The target is a PilZ domain-containing protein from an Acidobacteriota bacterium. The site of interest is a patch of beta strands and adjoining loops, where aromatic, polar and charged side chains lie close together.

Target sequence: MLRGALAHCATVAWMYTHEAMNAPARRPARVPVRLQLESRAVSRVETMWGTVVNLSAAGMLVELGFPLAPGTELDFSFLLPGEDSPVAGSGQIVRRATPSRYGVRFDGLEDDASERLRRFVARREEKA

Starting minibinder, 63 residues with three helices: SEVDDLREQIRGVQRIYPTNRELRRLGLGPRSIRRVPAREQKRMFMARLRELRRQLAAAEAAA

Predicted starting complex, target first:
Amino acid sequence: MLRGALAHCATVAWMYTHEAMNAPARRPARVPVRLQLESRAVSRVETMWGTVVNLSAAGMLVELGFPLAPGTELDFSFLLPGEDSPVAGSGQIVRRATPSRYGVRFDGLEDDASERLRRFVARREEKA
Amino acid sequence: SEVDDLREQIRGVQRIYPTNRELRRLGLGPRSIRRVPAREQKRMFMARLRELRRQLAAAEAAA
Repeated sequence: MLRGALAHCATVAWMYTHEAMNAPARRPARVPVRLQLESRAVSRVETMWGTVVNLSAAGMLVELGFPLAPGTELDFSFLLPGEDSPVAGSGQIVRRATPSRYGVRFDGLEDDASERLRRFVARREEKA
Repeated sequence: SEVDDLREQIRGVQRIYPTNRELRRLGLGPRSIRRVPAREQKRMFMARLRELRRQLAAAEAAA
């Protein structure tokens, strides 16, 4: 039971557990991107065009030409490279990182966008 | 300060427009955005810049 096979399994388990505990995944992994963003604050009529600066499975950092307060709800759409269907859904401003850059938490993604997004982020982390 | 914040917002719009223009040229943005004529996109960004510059001038005068 304490032979090399058990020690190997424990080492592998420790490596996976240690990686999960110390990996950026506790803080959602964010990959740098440069994507065109279409958005609209629920309380506003005007479409706000911007860019996605980085992206995770749970949220994004965006650059917008309009000041938005934390708590502001928005709808958004952006297209991942090489895909025909957008990542579209709803989210909320959770912080103003700079006067022009905002952290957005995803509240709901349409269709299969959540799966496509998770796959994209995983591929970008693998290549890093 | 409000002045510093407005200056950074202006720099942000100045980064967004050329990025969006390049991505539009490459066909990489959502179709709803790419269908907007290029001159209308430019007009939108220039109008936003004018508004921010007006706010900046007011903030500078009040400081």

Every structure and binding effect here is computed rather than measured. Each round makes one binder mutation in the best design so far, the incumbent, and compares the two.

Round 1 tests p.Ile33Ser. In helix 2, Ile33 rests against target Gln36, Glu38 and Trp49. Predicted binding after the mutation is far worse than that of the incumbent. No reliable pose emerges; serine is probably too small and polar to cover this strand surface.

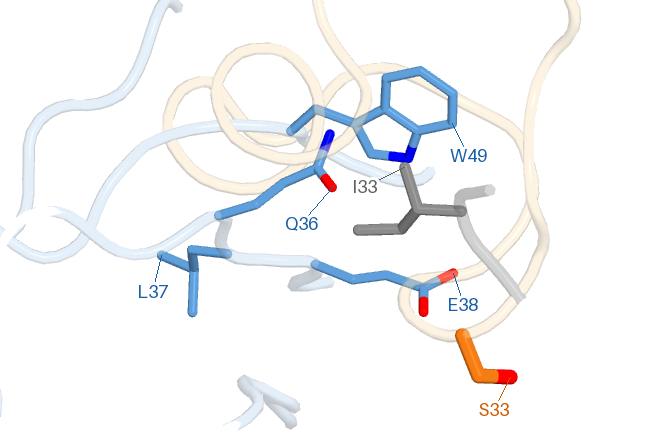
The p.Ile33Ser mutation on the earlier pose, with the old side chain gray, the new one orange, and target Gln36, Leu37, Glu38 and Trp49 blue. The close-ups each come from a single predicted structure, whose polar contacts are dashed; the description keeps to bonds found in a majority of the models.

Round 2 tests p.Gly29Ala, at a loop residue that grazes target Gln36 and Leu79. The modelled interaction suffers greatly. The binder cannot be placed with confidence, perhaps because the loop needs glycine's small size or backbone freedom.

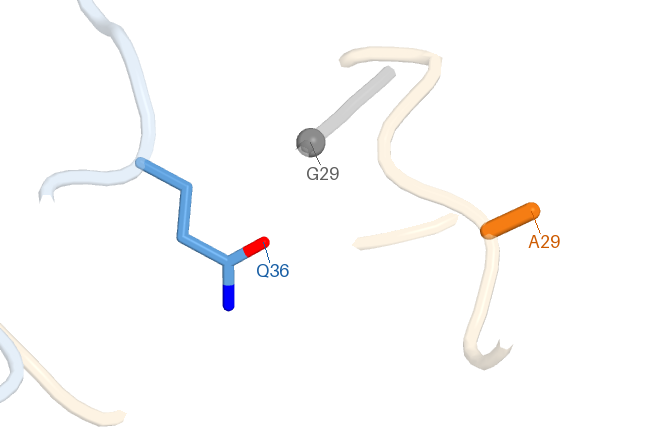
The p.Gly29Ala mutation on the earlier pose, with target Gln36.

Round 3 brings p.Arg54Glu, a charge reversal in helix 3 where arginine has no lasting target contact. In the prediction, it appears to boost binding, and the variant becomes the incumbent. Glu54 also lacks a stable contact, though binder Asn20 gains a hydrogen bond to target Gln36. The benefit may be indirect, through charge balance in an arginine-rich binder.

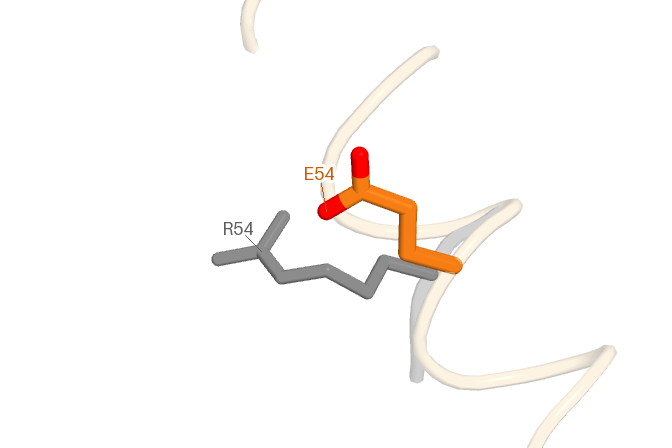
The p.Arg54Glu mutation, with no target residue near enough to draw.

Round 4 tests p.Thr19Val in helix 1. Thr19 lies against target Arg34 and Thr51 and hydrogen bonds to the former. In this binder, the mutation does not appreciably alter predicted binding, and the incumbent stays. Valine, which lacks the hydroxyl, only brushes target Leu79, Asp84 and Pro86 in a different pose. Similar outcomes can thus conceal different interfaces.

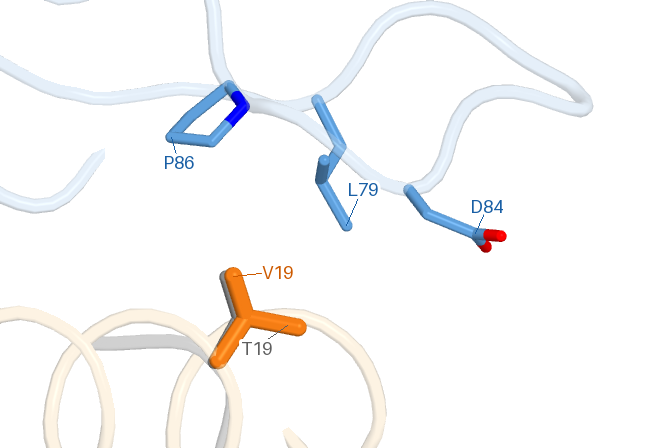
The p.Thr19Val mutation, old binder overlaid on the new pose, with target Leu79, Asp84 and Pro86.

Round 5 repeats p.Ile33Ser, now alongside Glu54, with Ile33 still against target Gln36, Glu38 and Trp49. Predicted affinity goes down sharply. Again there is no dependable pose, suggesting that Glu54 cannot make up for lost packing.

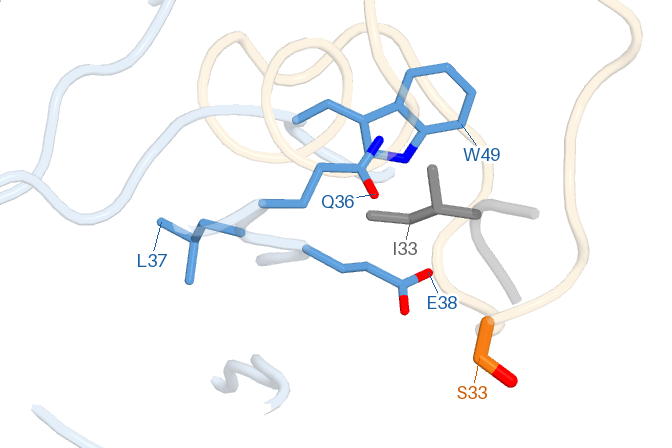
The p.Ile33Ser mutation on the incumbent's pose, with target Gln36, Leu37, Glu38 and Trp49.

Round 6 makes p.Arg15Asn in helix 1. Arg15 forms a salt bridge with target Glu63 and a hydrogen bond to Ser100, near the target's like-charged Arg101. The mutation severely compromises predicted affinity, leaving no trustworthy pose. Short, neutral asparagine cannot form the salt bridge, which is the likely cost.

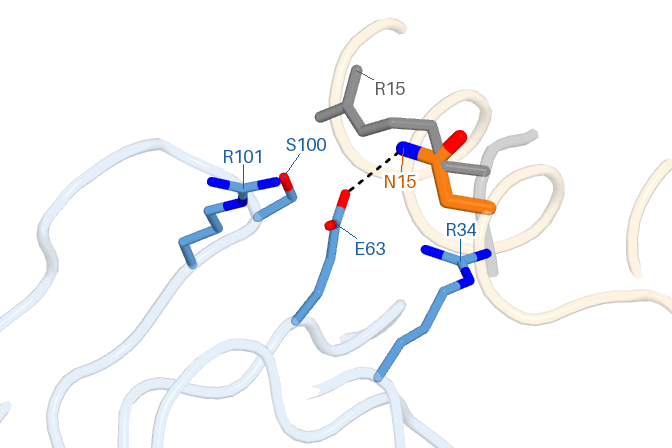
The p.Arg15Asn mutation with target Arg34, Glu63, Ser100 and Arg101.

Round 7 moves next door with p.Ile16Asn. Ile16 sits on target Gly50, Glu63 and Leu64. Computed binding is worse than that of the incumbent. Asn16 keeps the Gly50 contact and hydrogen bonds to target Thr51 and Glu63. The pose shifts: binder Glu8 gains hydrogen bonds to target Thr98 and the Ser100 backbone, while binder Arg15 loses its bond to Ser100. Polar groups must shed water to pair, so the new bonds probably fail to repay the lost hydrophobic packing.

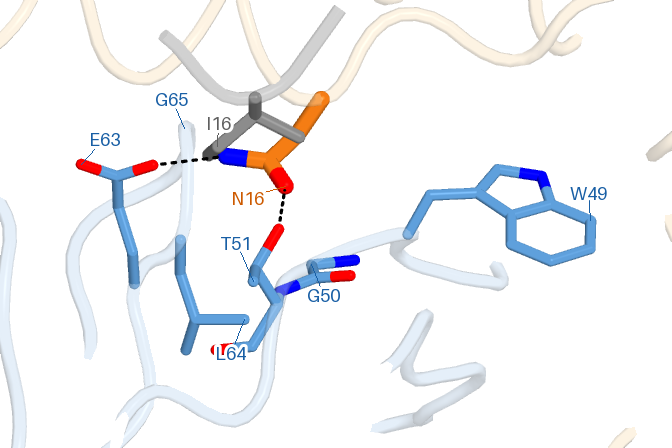
The p.Ile16Asn mutation with target Gly50, Thr51, Glu63, Leu64 and neighbors.

Round 8 tests p.Gly12Asp, where helix 1 lightly touches target Glu63 and Ser100. The predicted interaction suffers badly, and the binder's placement becomes uncertain. Aspartate plausibly crowds this close approach and repels Glu63.

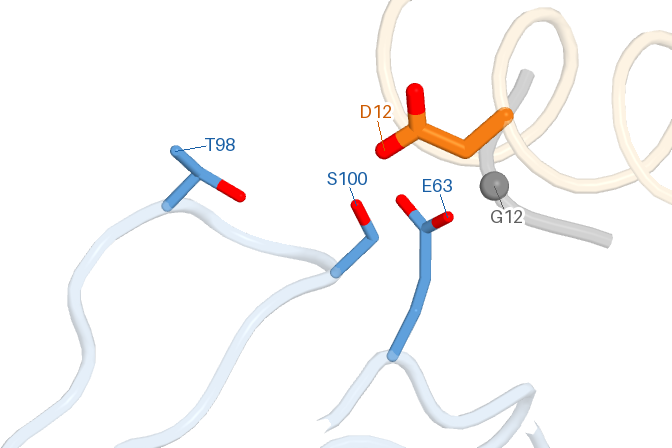
The p.Gly12Asp mutation on the earlier pose, with target Glu63, Thr98 and Ser100.

Round 9 makes p.Ile33Leu, swapping the helix 2 residue on target Gln36, Glu38 and Trp49 for its isomer. In the model, this appears to compromise binding. Leucine retains those partners, but binder Pro30 loses contact with target Phe78. Shape seems to matter here as well as hydrophobicity.

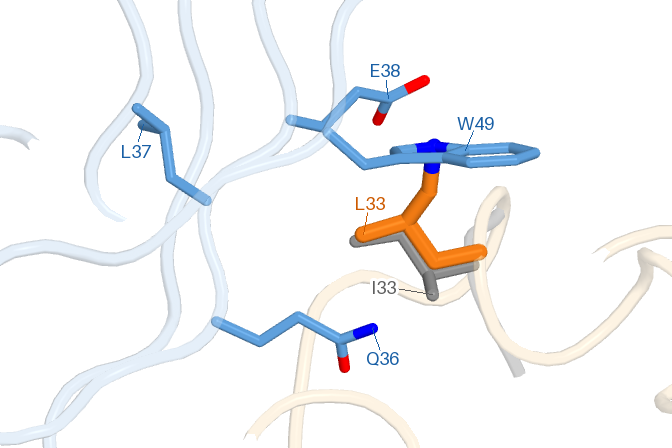
The p.Ile33Leu mutation with target Gln36, Leu37, Glu38 and Trp49.

Round 10 tests p.Gln41Lys in helix 3, where glutamine leans on target Trp49. In this binder, the mutation greatly reduces predicted binding. No convincing pose is found; lysine may be unable to match the fit of a flat, neutral amide against the ring.

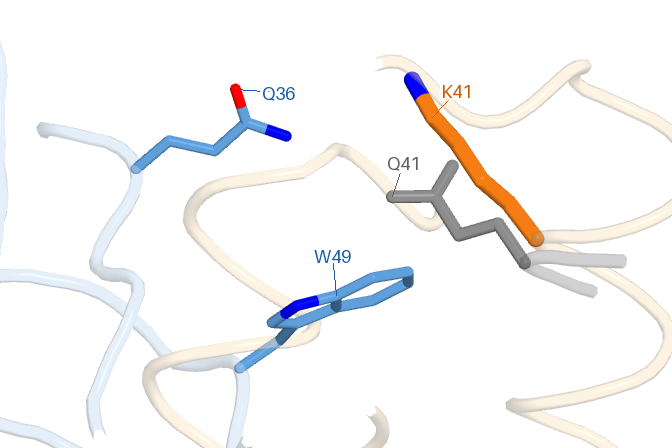
The p.Gln41Lys mutation on the earlier pose, with target Gln36 and Trp49.

Round 11 brings p.Arg48Trp, also in helix 3. Arg48 hydrogen bonds to the backbone of target Gly65 and lies against Phe66. Predicted affinity goes down steeply, with no reliable pose. A rigid indole probably cannot reproduce arginine's reach and hydrogen bonding at this loop.

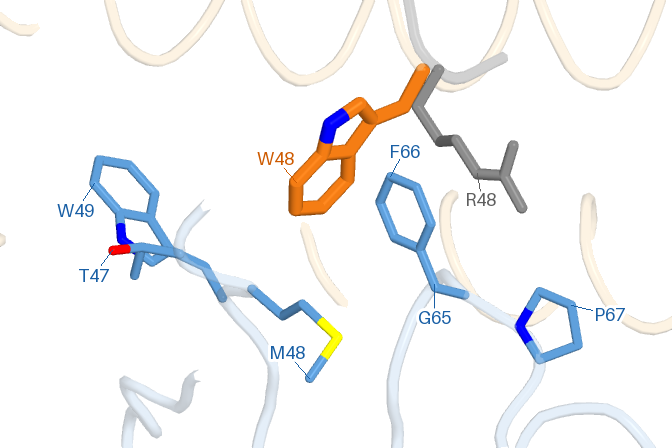
The p.Arg48Trp mutation with target Trp49, Gly65, Phe66, Pro67 and neighbors.

Round 12 tests p.Ile33Glu, placing a charge where isoleucine meets target Gln36, Glu38 and Trp49. The modelled interaction suffers. Glu33 holds no persistent target contact, possibly because Glu38 repels it. Like serine and leucine, it seems to lack isoleucine's particular fit.

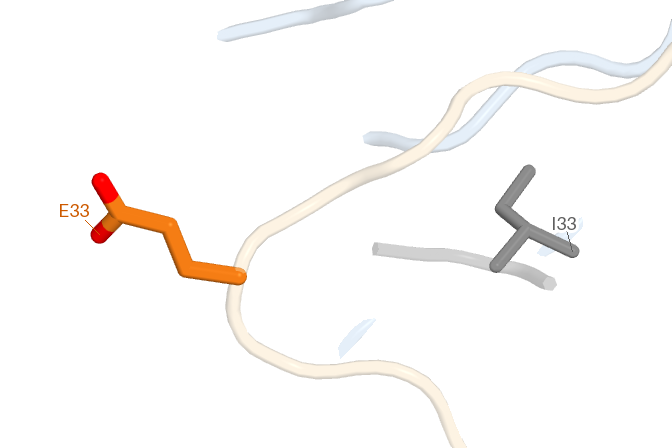
The p.Ile33Glu mutation, old binder overlaid on the new pose, with no target residue near enough to draw.

Round 13 makes p.Pro30Asp, at the loop residue resting on target Phe78. By prediction, it appears to compromise binding severely. Asp30 lies near target Glu38, binder Ile33 loses contact with that glutamate, and binder Asn20 loses its hydrogen bond to target Gln36. Charge repulsion and a looser loop may both contribute.

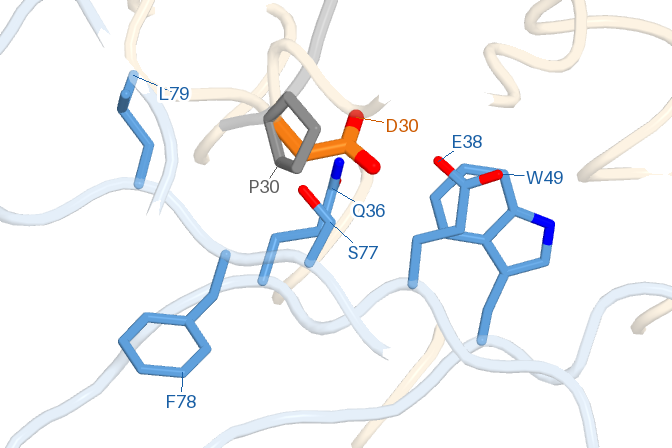
The p.Pro30Asp mutation with target Gln36, Glu38, Phe78 and neighbors.

Round 14 tests p.Gln41Ser, shortening the helix 3 side chain that meets target Trp49. Predicted binding is far worse than that of the incumbent. The pose is uncertain, but serine probably falls short of the ring. Together with lysine, it suggests that both glutamine's length and its amide matter.

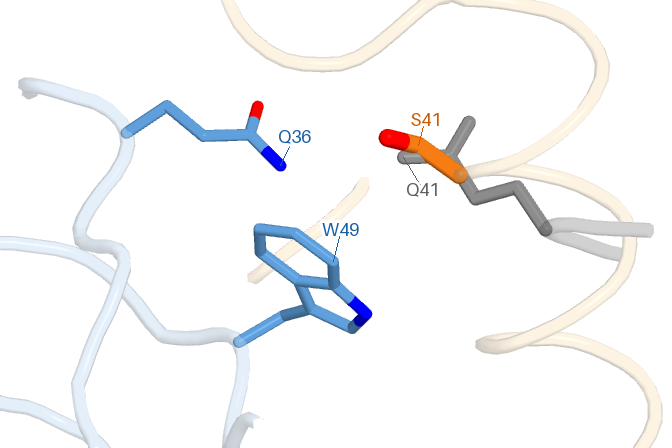
The p.Gln41Ser mutation with target Gln36 and Trp49.

Round 15 makes p.Glu8Asp in helix 1. Glu8 touches target Pro99 and lies near the like-charged Glu63. The computed interaction suffers heavily. Asp8 still touches Pro99, but the pose shifts and binder Asn20 loses its hydrogen bonds to target Gln36 and the Gly50 backbone. With charge unchanged, the shorter reach or aspartate's weaker helix preference may be responsible.

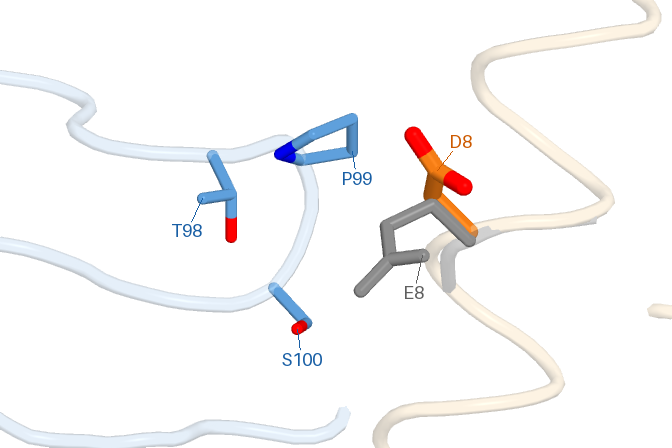
The p.Glu8Asp mutation with target Thr98, Pro99 and Ser100.

Round 16 tests p.Pro18Ala, at a helix 1 position without lasting target contact. In the prediction, it appears to boost binding greatly, and it joins Glu54 in the new incumbent. Ala18 makes no stable contact either. Binder Thr19 and Leu23 actually lose contact with target Thr51 and Leu35, respectively, and binder Asn20 loses its bond to the target's Gly50 backbone. The contacts do not explain the gain. A better helix might, since proline lacks the backbone hydrogen bond donor that alanine supplies.

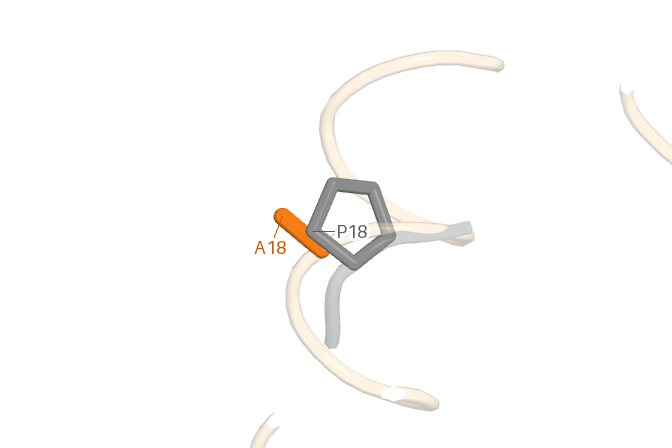
The p.Pro18Ala mutation, with no target residue near enough to draw.

Round 17 brings p.Gly29Arg, at the loop glycine skimming target Gln36 and Leu79. In this binder, it sharply reduces predicted binding. Arg29 merely grazes Leu79, binder Asn20 loses its bond to target Gln36, and binder Ile33 leaves target Gln36 and Trp49. As with alanine, adding a side chain may distort the loop.

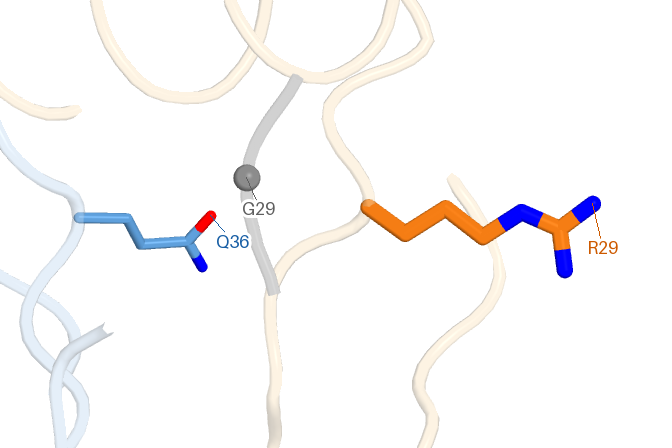
The p.Gly29Arg mutation with target Gln36.

Round 18 tests p.Asp5Lys, early in helix 1, where aspartate lies against target Pro99. Predicted affinity goes far down. Lys5 keeps that contact, so the contacts offer no explanation. One possibility is that negative charge better stabilizes the start of a helix.

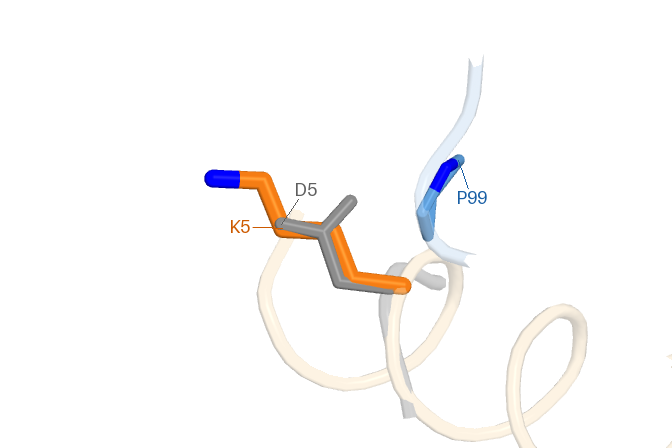
The p.Asp5Lys mutation with target Pro99.

The best design carries p.Pro18Ala and p.Arg54Glu. It is predicted to bind far better than the start, with a confidently modelled interface.

Final sequence: SEVDDLREQIRGVQRIYATNRELRRLGLGPRSIRRVPAREQKRMFMARLRELREQLAAAEAAA

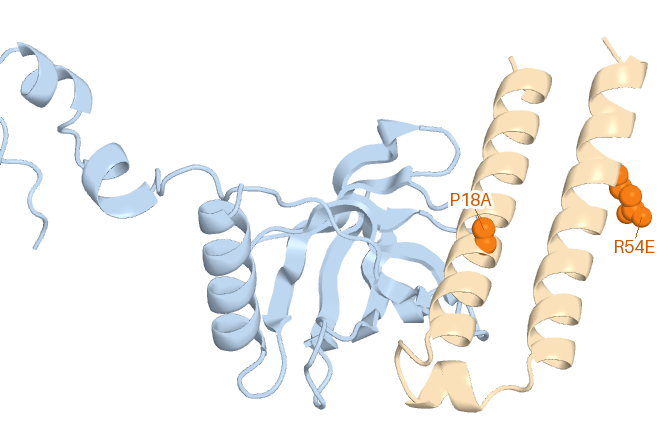
The final complex, target pale blue and binder pale orange, with the side chains from p.Pro18Ala and p.Arg54Glu as orange spheres.

For this target, the predictions favor closely fitted packing bordered by long polar side chains. Binder position 16 favors hydrophobic isoleucine on target Gly50, Glu63 and Leu64, and position 33 favors isoleucine, even over leucine, beside target Trp49. Binder Gln41 meets the same ring, as do the untested Val36, Met44 and Phe45. Arginine is favored at 15 to pair with target Glu63, and at 48 to reach target Gly65 and Phe66. Beside target Pro99, the preference is for binder Asp5 and Glu8.

The predictions also favor the binder's supporting residues: Gly12, Gly29 and Pro30 near the target, and Ala18 and Glu54 away from it. They disfavor proline in the middle of helix 1, side chains added at those glycines, polar replacements for the two isoleucines, and new negative charges beside target Glu38 or Glu63.